The binder, a nanobody, covers a surface of helices, strands and loops on Enterobactin synthase component D from Gammaproteobacteria, where aromatic and aliphatic side chains lie among charged ones.

Target sequence: MYRDFLTKLASITLPEGGLFEIERYIDQSGQAVLAQCDFDLAGCDIDLAATLEVQVPASVQLSVKKRQVEFIAGRYLANLCLTELMGTPYTVGIGAHREPIWPDGLMGAISHTHERAMALVAKREAFPFVGIDVEHWLDRETSTQIGFDIHDHNELDLLVTQGLTLEAATSLIFSAKESLFKATFPFIGRYFGFESARVVEFDRGEQTLVLMLEASLARYCLGQNLFRCQCFLQASTVTTVILNSSLDRTVITQRK

Starting nanobody: QVQLQESGGGLVQPGGSLRLSCAASGFPVFRFVMYWVRQAPEKGLEWVSTIKSIDGRTYYKDSVKGRFTVSRDNAKNTLYLQMNSLKPEDAAQYYCAAERDVSGVILDYRGQGTQVTVSS

A model of the two together, with the target as the first chain:
Amino acid sequence: MYRDFLTKLASITLPEGGLFEIERYIDQSGQAVLAQCDFDLAGCDIDLAATLEVQVPASVQLSVKKRQVEFIAGRYLANLCLTELMGTPYTVGIGAHREPIWPDGLMGAISHTHERAMALVAKREAFPFVGIDVEHWLDRETSTQIGFDIHDHNELDLLVTQGLTLEAATSLIFSAKESLFKATFPFIGRYFGFESARVVEFDRGEQTLVLMLEASLARYCLGQNLFRCQCFLQASTVTTVILNSSLDRTVITQRK
Amino acid sequence: QVQLQESGGGLVQPGGSLRLSCAASGFPVFRFVMYWVRQAPEKGLEWVSTIKSIDGRTYYKDSVKGRFTVSRDNAKNTLYLQMNSLKPEDAAQYYCAAERDVSGVILDYRGQGTQVTVSS
């Protein structure tokens, strides 16, 4: 899936448990790691946290099984990313409100659906903007109902004219803007709406799109207003990744 | 600016029905996990119902399953709680809330609440 973007590392197989298809990927510079897995709630139990050595806060222990499994899977994947980047075993910290505590000089993002989890961690100096999002495809009814709360006609047309259905285009734009929100939130520090970002370029062949962040927000993001996003459309899911270096930022600006 | 405004509370007889509304501004309701909590006199906050963000899956406290229905209208940017077969133990101040997890950093908001009274 990520062959032109990331290099696959040795797979991990657990003897038993509800997590499977555990994969890790590293960028060509060795400064960013992506980890992902699938899970089946029917095959997961409360002992999963102990098996994976994930500390679970009381608020999560009191949650429904689905939320427990999603938390455990995301933190396990984050630990895998940190261990690879740090070169030694490492466990992501847990804040007072269960947020991950990344080591100094690292940036991280976590995403999940009801059956899939992903984590991306990178060295801040190499990749100041790190975002990841995985979504199940929106159905046609939902895409029609909410699409224009997410995008405008011009954004939609960039994708549809390259052969994407309404559902695929809406799902991809939604996911890309969620990845951007995650990638920029450490700098902006507050909520901003879908209208603050605009898809300005899409290349289906290269599986990339470019988001333009409004100038008033871009000033908090090291002056960067253009963000390259890798796009992966699968049978039932869309995955988007923002992993931007200063060189990619410069190239995007010049191609304007 | 994010705001949540609840309405639709009132006095109802046991077995009656009420529909609570929560009008949201500053964000689309489908982008946040939306939920209802309630607080009865001399009790802590109690979770009632949740509707997940984009996919719209719903969850309920066991004691209200089959009687309460959470829903949202994305066009009106409004969350609803339809409460049927109301019991005296359902009397409480009901709050609308929104939560968004940004890679572990929580953005959350809560309204001022609306009172539900159940008496014969």

All structures and outcomes here are computed, with each effect taken from a score of the predicted interface and none confirmed by experiment. Residues are numbered sequentially along each chain, without an antibody scheme. Every substitution is in the binder, and each variant is built on and compared with the running best, initially the starting design.

What comes of phenylalanine in place of Gly26 and isoleucine in place of Phe30, both in CDR1? Gly26 grazes target Tyr191, while Phe30 rests against target Ile146, Asp149, Ile150 and Phe194.

Result: The variant is far inferior by the score and cannot be placed reliably on the target. Isoleucine may fill the largely hydrophobic patch less well than a ring, though losing glycine's flexibility could also matter.

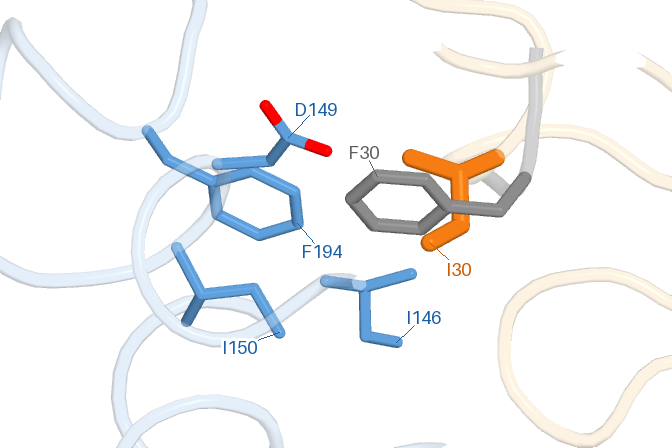
Isoleucine in place of Phe30 is shown by target Ile146, Asp149, Ile150 and Phe194, with the old side chain gray, the new one orange and target residues blue. Here and below, any dashes link polar atoms that lie close in one sampled model; the text counts only contacts that most of the models share.

How does CDR2 respond to tryptophan in place of Ile54 and tyrosine in place of Arg57? Ile54 touches target Leu138 and Phe174, and Arg57 hydrogen-bonds to target His114.

Result: The score is about level, and the running best stays. Trp54 keeps the old contacts, adds target Glu135, Ile150 and Ser171, and hydrogen-bonds to the His136 backbone. Tyr57 lies against target Lys66 and His114 without the hydrogen bond, so gains and losses may cancel.

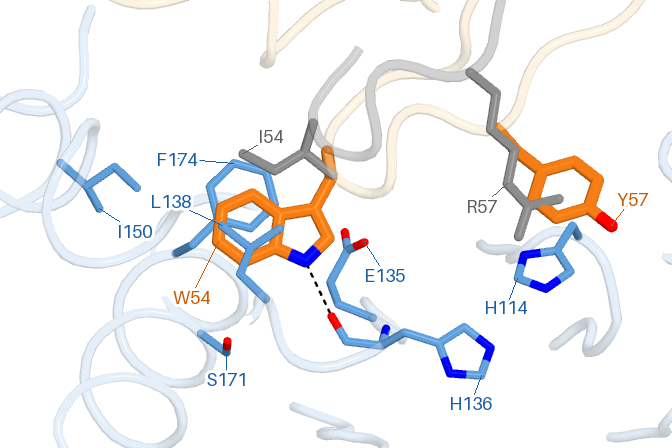
Tryptophan in place of Ile54 and tyrosine in place of Arg57 appear with target His114, His136, Leu138 and Phe174.

What about leucine in place of Ile54, with glutamate in place of Gly104 in CDR3? Ile54 meets target Leu138 and Phe174; Gly104 skims target Arg75, Glu99 and Pro100.

Result: This pair is predicted to impair binding greatly. Glu104 forms a salt bridge with target Arg75 and contacts Phe71 and Pro100, while Leu54 loses target Leu138. The added contacts do not explain the drop, but CDR3 may need glycine's backbone freedom here.

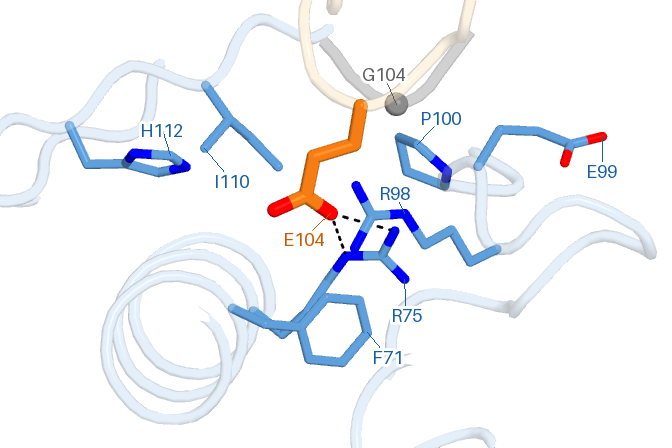
Glutamate in place of Gly104 is drawn with target Phe71, Arg75 and Pro100.

What follows from leucine in place of Phe30 and tryptophan in place of Ser103? Phe30 occupies the patch around target Ile150, while Ser103 in CDR3 touches target Ala109 and hydrogen-bonds to the Ile110 backbone.

Result: By the score it is far inferior, and no dependable pose emerges. Tryptophan may be too large where serine approaches the target's strand, and the missing Phe30 ring is another possible cause.

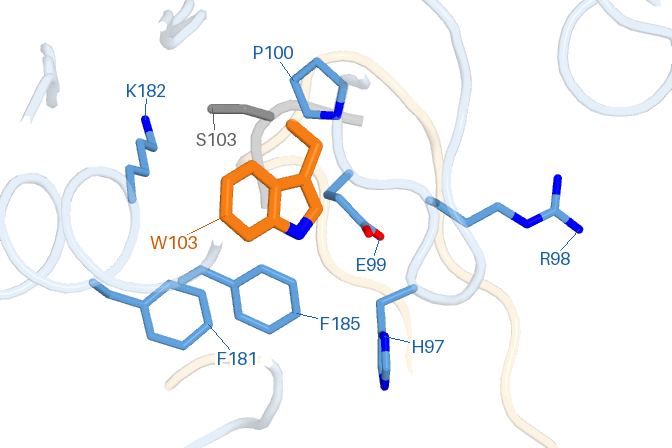
Tryptophan in place of Ser103 is shown with target Arg98, Pro100, Phe181 and Phe185.

How do glycine in place of Asp55 and threonine in place of Arg57 fare in CDR2? Asp55 has no consistent partner, whereas Arg57 leans on and hydrogen-bonds to target His114.

Result: They are predicted to impair binding severely, and the binder's placement is uncertain. Threonine is probably too short to reach target His114, and glycine may loosen the loop.

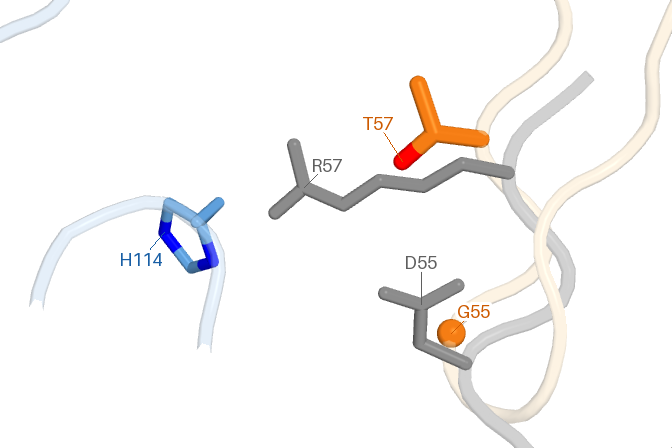
Threonine in place of Arg57 and glycine in place of Asp55 appear with target His114.

What happens with tyrosine in place of Ile54, tryptophan in place of Glu99 and tyrosine in place of Ile106? Ile54 contacts target Leu138 and Phe174. In CDR3, binder Glu99 forms a salt bridge with target Arg67, and Ile106 brushes target His97 and Arg98.

Result: The variant is far inferior by the score, with no trustworthy pose. Tryptophan cannot keep the salt bridge, and three bulkier side chains may crowd the interface, but their effects cannot be separated.

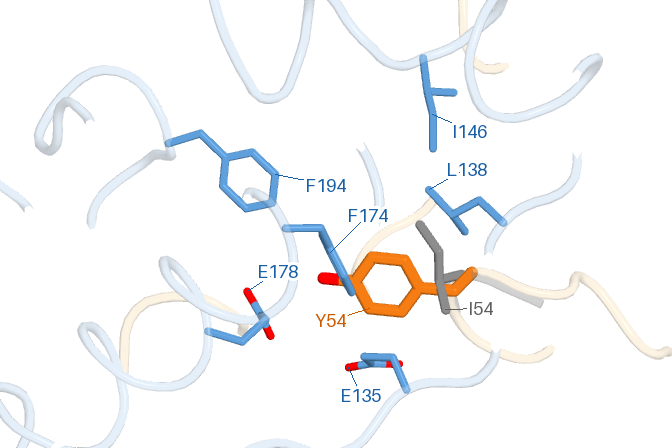
Tyrosine in place of Ile54, with the variant laid onto the earlier pose, is shown by target Glu135, Leu138 and Phe174.

What is the effect of aspartate in place of Val33 and glutamate in place of Lys52? Val33 in CDR1 makes no lasting contact, and Lys52 in CDR2 sits near target Lys66.

Result: The pair is predicted to improve binding and is carried into the running best. Glu52 forms a salt bridge with target Lys66, Asp33 just reaches target Arg67, and Ile54 loses target Leu138. Relieving repulsion between two lysines is a likely reason, although neither substitution is tested alone.

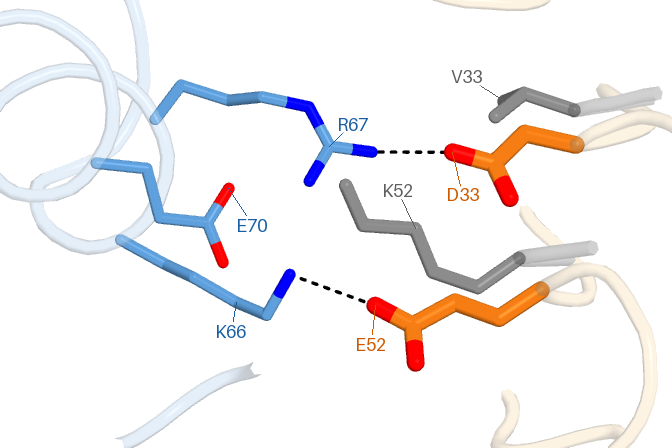
Glutamate in place of Lys52 and aspartate in place of Val33 are drawn with target Lys66, Arg67 and Glu70.

Where do tyrosine in place of Ile54 and tyrosine in place of Asp101 lead? Ile54 now rests on target Phe174, and Asp101 in CDR3 grazes target His112.

Result: This variant is far inferior by the score. Tyr54 adds target Glu135, His136 and Leu138, and Tyr101 hydrogen-bonds to target Arg98, but binder Ser103 loses its hold on target Ile110. The new rings may disturb the fit, though the contacts leave so large a drop unexplained.

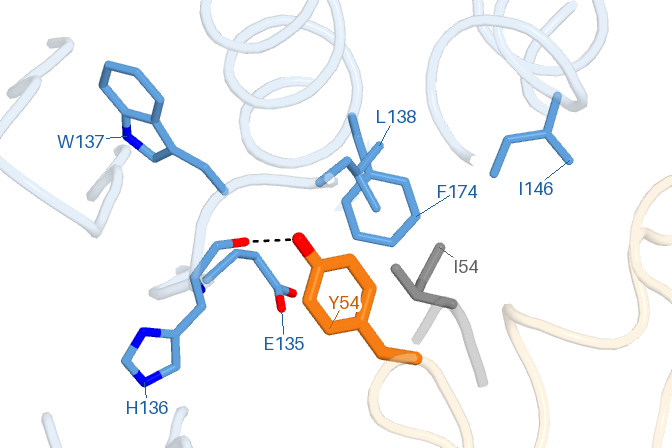
Tyrosine in place of Ile54 appears among target Glu135, His136, Leu138 and Phe174.

What of valine in place of Glu52, glutamine in place of Asp55 and isoleucine in place of Tyr109? Glu52 pairs with target Lys66, Asp55 has no regular contact, and Tyr109 in CDR3 skims target Tyr191.

Result: Superior by the score, this becomes the running best. Gln55 lies against target His136 and hydrogen-bonds to its backbone, Val52 only brushes target Lys66, and Ile109 has no stable partner. Binder Trp47 gains target Val64, and Ile54 regains target Leu138. The longer, neutral glutamine may outweigh the lost salt bridge, while valine still avoids the original repulsion.

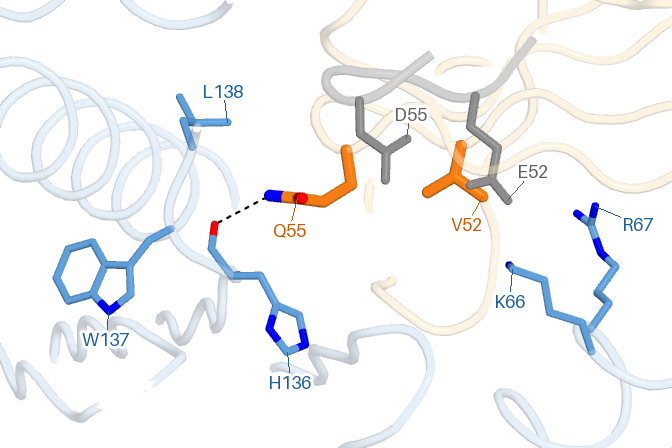
Glutamine in place of Asp55 and valine in place of Glu52 are shown with target Lys66, His136 and Leu138.

How does the binder take leucine in place of Phe30, arginine in place of Tyr59 and tryptophan in place of Val102? Phe30 covers the patch around target Ile150, Tyr59 in CDR2 lies along target Lys66, and Val102 in CDR3 now touches target Phe71.

Result: These are predicted to impair binding greatly. The pose shifts, with Trp102 against target Glu99, Pro100, Phe181 and Phe185. Leu30 keeps only target Ile150 and Phe194, and Arg59 loses contact. A poorly filled patch, repulsion from target Lys66 and tryptophan's bulk could each contribute.

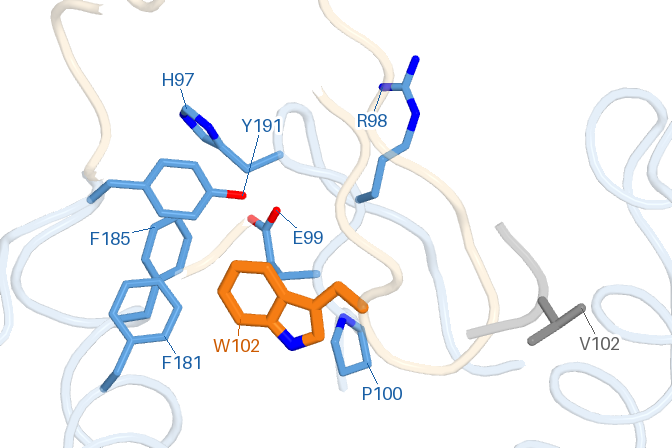
Tryptophan in place of Val102, with the old binder laid onto the new pose, is drawn by target Glu99, Pro100, Phe181 and Phe185.

What changes with methionine in place of Phe30, isoleucine in place of Ser53 and phenylalanine in place of Ile54? Phe30 sits in its patch, Ser53 in CDR2 grazes target Phe174, and Ile54 meets target Leu138, Ile146 and Phe174.

Result: The score rates the variant far inferior. Met30 keeps the same partners, Phe54 adds target Ile150, and Ile53 finds no lasting contact. Hydrogen bonds from binder Arg57 to target His114 and from binder Asn74 to target Gln145 disappear, suggesting that the new shapes unsettle nearby contacts.

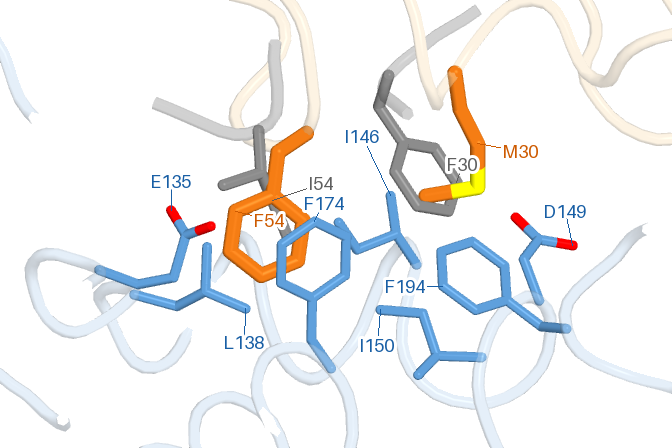
Phenylalanine in place of Ile54 and methionine in place of Phe30 appear with target Ile146, Ile150, Phe174 and Phe194.

What do lysine in place of Arg31 and arginine in place of Tyr59 bring? Arg31 in CDR1 forms a salt bridge with target Glu178, touches Phe194, and hydrogen-bonds to Tyr191 and the Phe192 backbone. Tyr59 contacts target Lys66.

Result: They are predicted to impair binding sharply. Lys31 retains the salt bridge but neither hydrogen bond, plausibly because its amine cannot span the partners of a broad guanidinium group. Arg59 again loses target Lys66 and may share the blame.

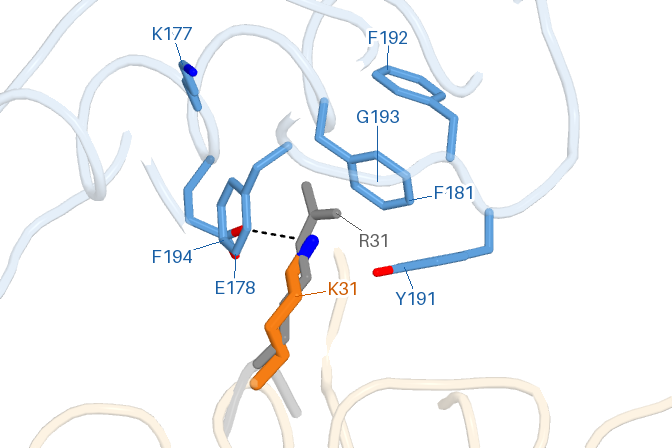
Lysine in place of Arg31 is shown with target Glu178, Tyr191, Phe192 and Phe194.

How do aspartate in place of Val52, tyrosine in place of Asp101 and valine in place of Ile106 compare? Val52 and Asp101 lightly touch target Lys66 and His112, respectively, and Ile106 rests on target Phe185.

Result: Predicted binding is essentially unchanged, so the running best stands. Asp52 has no consistent partner, Tyr101 lies along target His97, Arg98 and Glu99 with a hydrogen bond to Arg98, and Val106 meets target Phe181 and Phe185. The extra contacts apparently bring little net benefit.

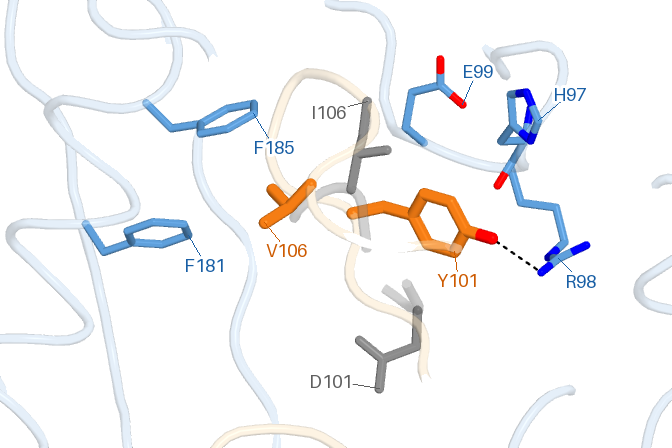
Tyrosine in place of Asp101 and valine in place of Ile106, with the old binder laid onto the new pose, appear by target His97, Arg98, Phe181 and Phe185.

What results from asparagine in place of Gln55 and methionine in place of Val102? Gln55 hydrogen-bonds to the backbone of target His136, and Val102 touches target Phe71.

Result: The variant is inferior by the score. Met102 still meets target Phe71, but Asn55 loses target His136, probably because its side chain is one carbon shorter.

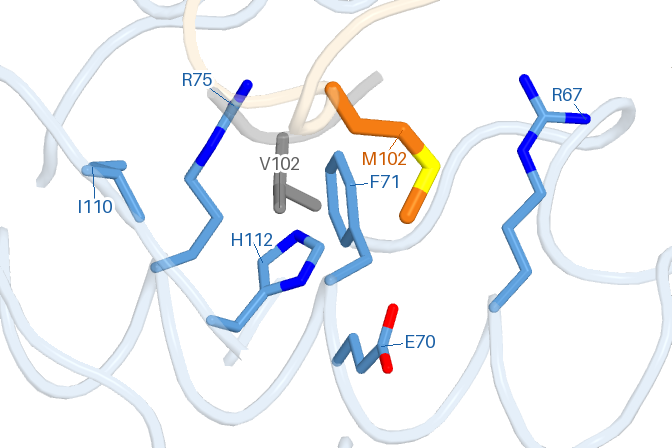
Methionine in place of Val102 is drawn with target Arg67, Phe71 and His112.

What about lysine in place of Arg31, leucine in place of Gln55 and leucine in place of Ile106? Arg31 engages target Glu178, Tyr191, Phe192 and Phe194, Gln55 bonds to target His136, and Ile106 contacts target Phe185.

Result: The combination is predicted to impair binding severely, and no reliable complex is modelled. Lost hydrogen bonds are a plausible cause, since leucine's side chain makes none and lysine offers fewer than arginine.

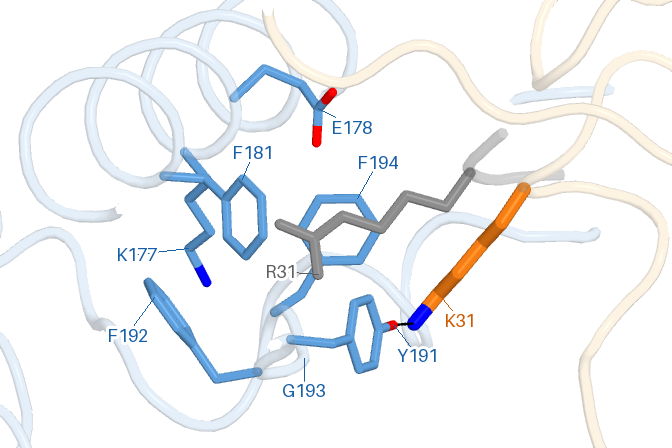
Lysine in place of Arg31 appears beside target Glu178, Tyr191 and Phe194.

How does a variant fare with valine in place of Phe30 and tryptophan in place of Val52? Phe30 spans target Ile146, Asp149, Ile150 and Phe194, while Val52 just reaches target Lys66.

Result: It is far inferior by the score. Trp52 leans on target Lys66, but Val30 retains only target Ile146, and binder Arg31 loses its hydrogen bonds to target Tyr191 and Phe192. The Phe30 ring may both fill its patch and help position its neighbour.

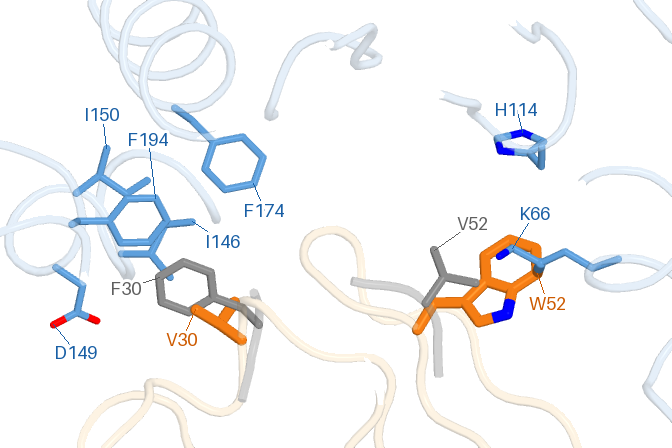
Valine in place of Phe30 and tryptophan in place of Val52 are shown with target Lys66, Ile146, Ile150 and Phe194.

What happens in CDR3 with tyrosine in place of Arg100 and tyrosine in place of Ile109? Binder Arg100 now touches target His97 and forms a salt bridge with target Glu99; Ile109 has no regular partner.

Result: The pair is predicted to improve binding and joins the running best. Tyr100 hydrogen-bonds to target Glu178 and nestles against Phe181 and Tyr191, while binder Ser103 recovers its bond to the backbone of target Ile110. Tyr109 makes no lasting contact, so the fit of Tyr100's ring and hydroxyl is the likelier explanation, though it is not isolated.

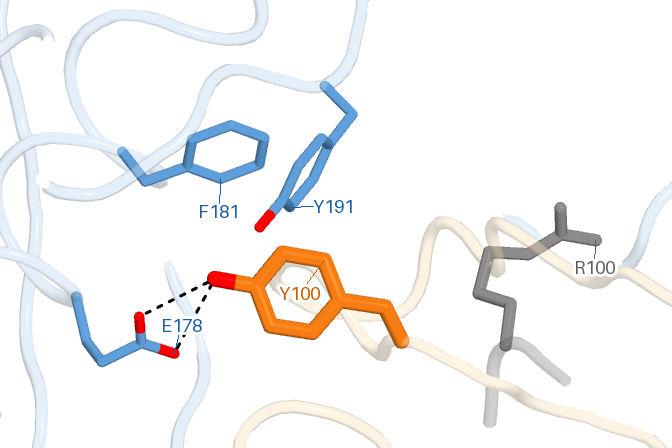
Tyrosine in place of Arg100, with the old binder laid onto the new pose, is drawn by target Glu178, Phe181 and Tyr191.

This variant is the best overall, far superior to the start by the score and with a confidently predicted interface. It differs from the start by Asp33, Val52, Gln55 and Tyr100.

Final nanobody: QVQLQESGGGLVQPGGSLRLSCAASGFPVFRFDMYWVRQAPEKGLEWVSTIVSIQGRTYYKDSVKGRFTVSRDNAKNTLYLQMNSLKPEDAAQYYCAAEYDVSGVILDYRGQGTQVTVSS

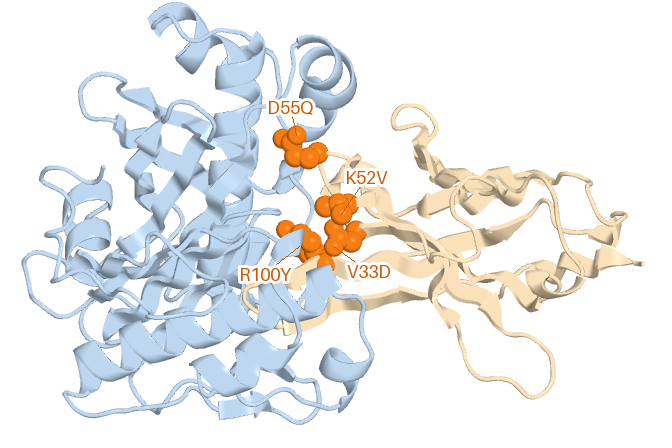
The whole final complex is shown with the target pale blue, the binder pale orange and side chains that differ from the start as orange spheres.

What, then, does this target want from a binder? In CDR1, the predictions favor the Phe30 ring against target Ile146, Ile150 and Phe194, and the Arg31 guanidinium linking target Glu178, Tyr191 and Phe192. Every variant replacing either is far inferior, though each carries other substitutions too.

In CDR2, they favor a modestly sized side chain without positive charge at 52, hydrophobic Ile54 by target Phe174, and Gln55, long enough to reach the backbone of target His136. Binder Arg57 and Tyr59 cover target His114 and Lys66. In CDR3, they favor acidic Glu99 opposite target Arg67, aromatic Tyr100 by target Glu178 and Phe181, small residues at 103 and 104, and aliphatic Val102, Val105 and Leu107 around target Phe185.

The predictions argue against positive charge facing target Lys66, against shortening side chains that must reach a hydrogen-bond partner, and against adding bulk merely to gain contacts, which often comes with the loss of existing ones.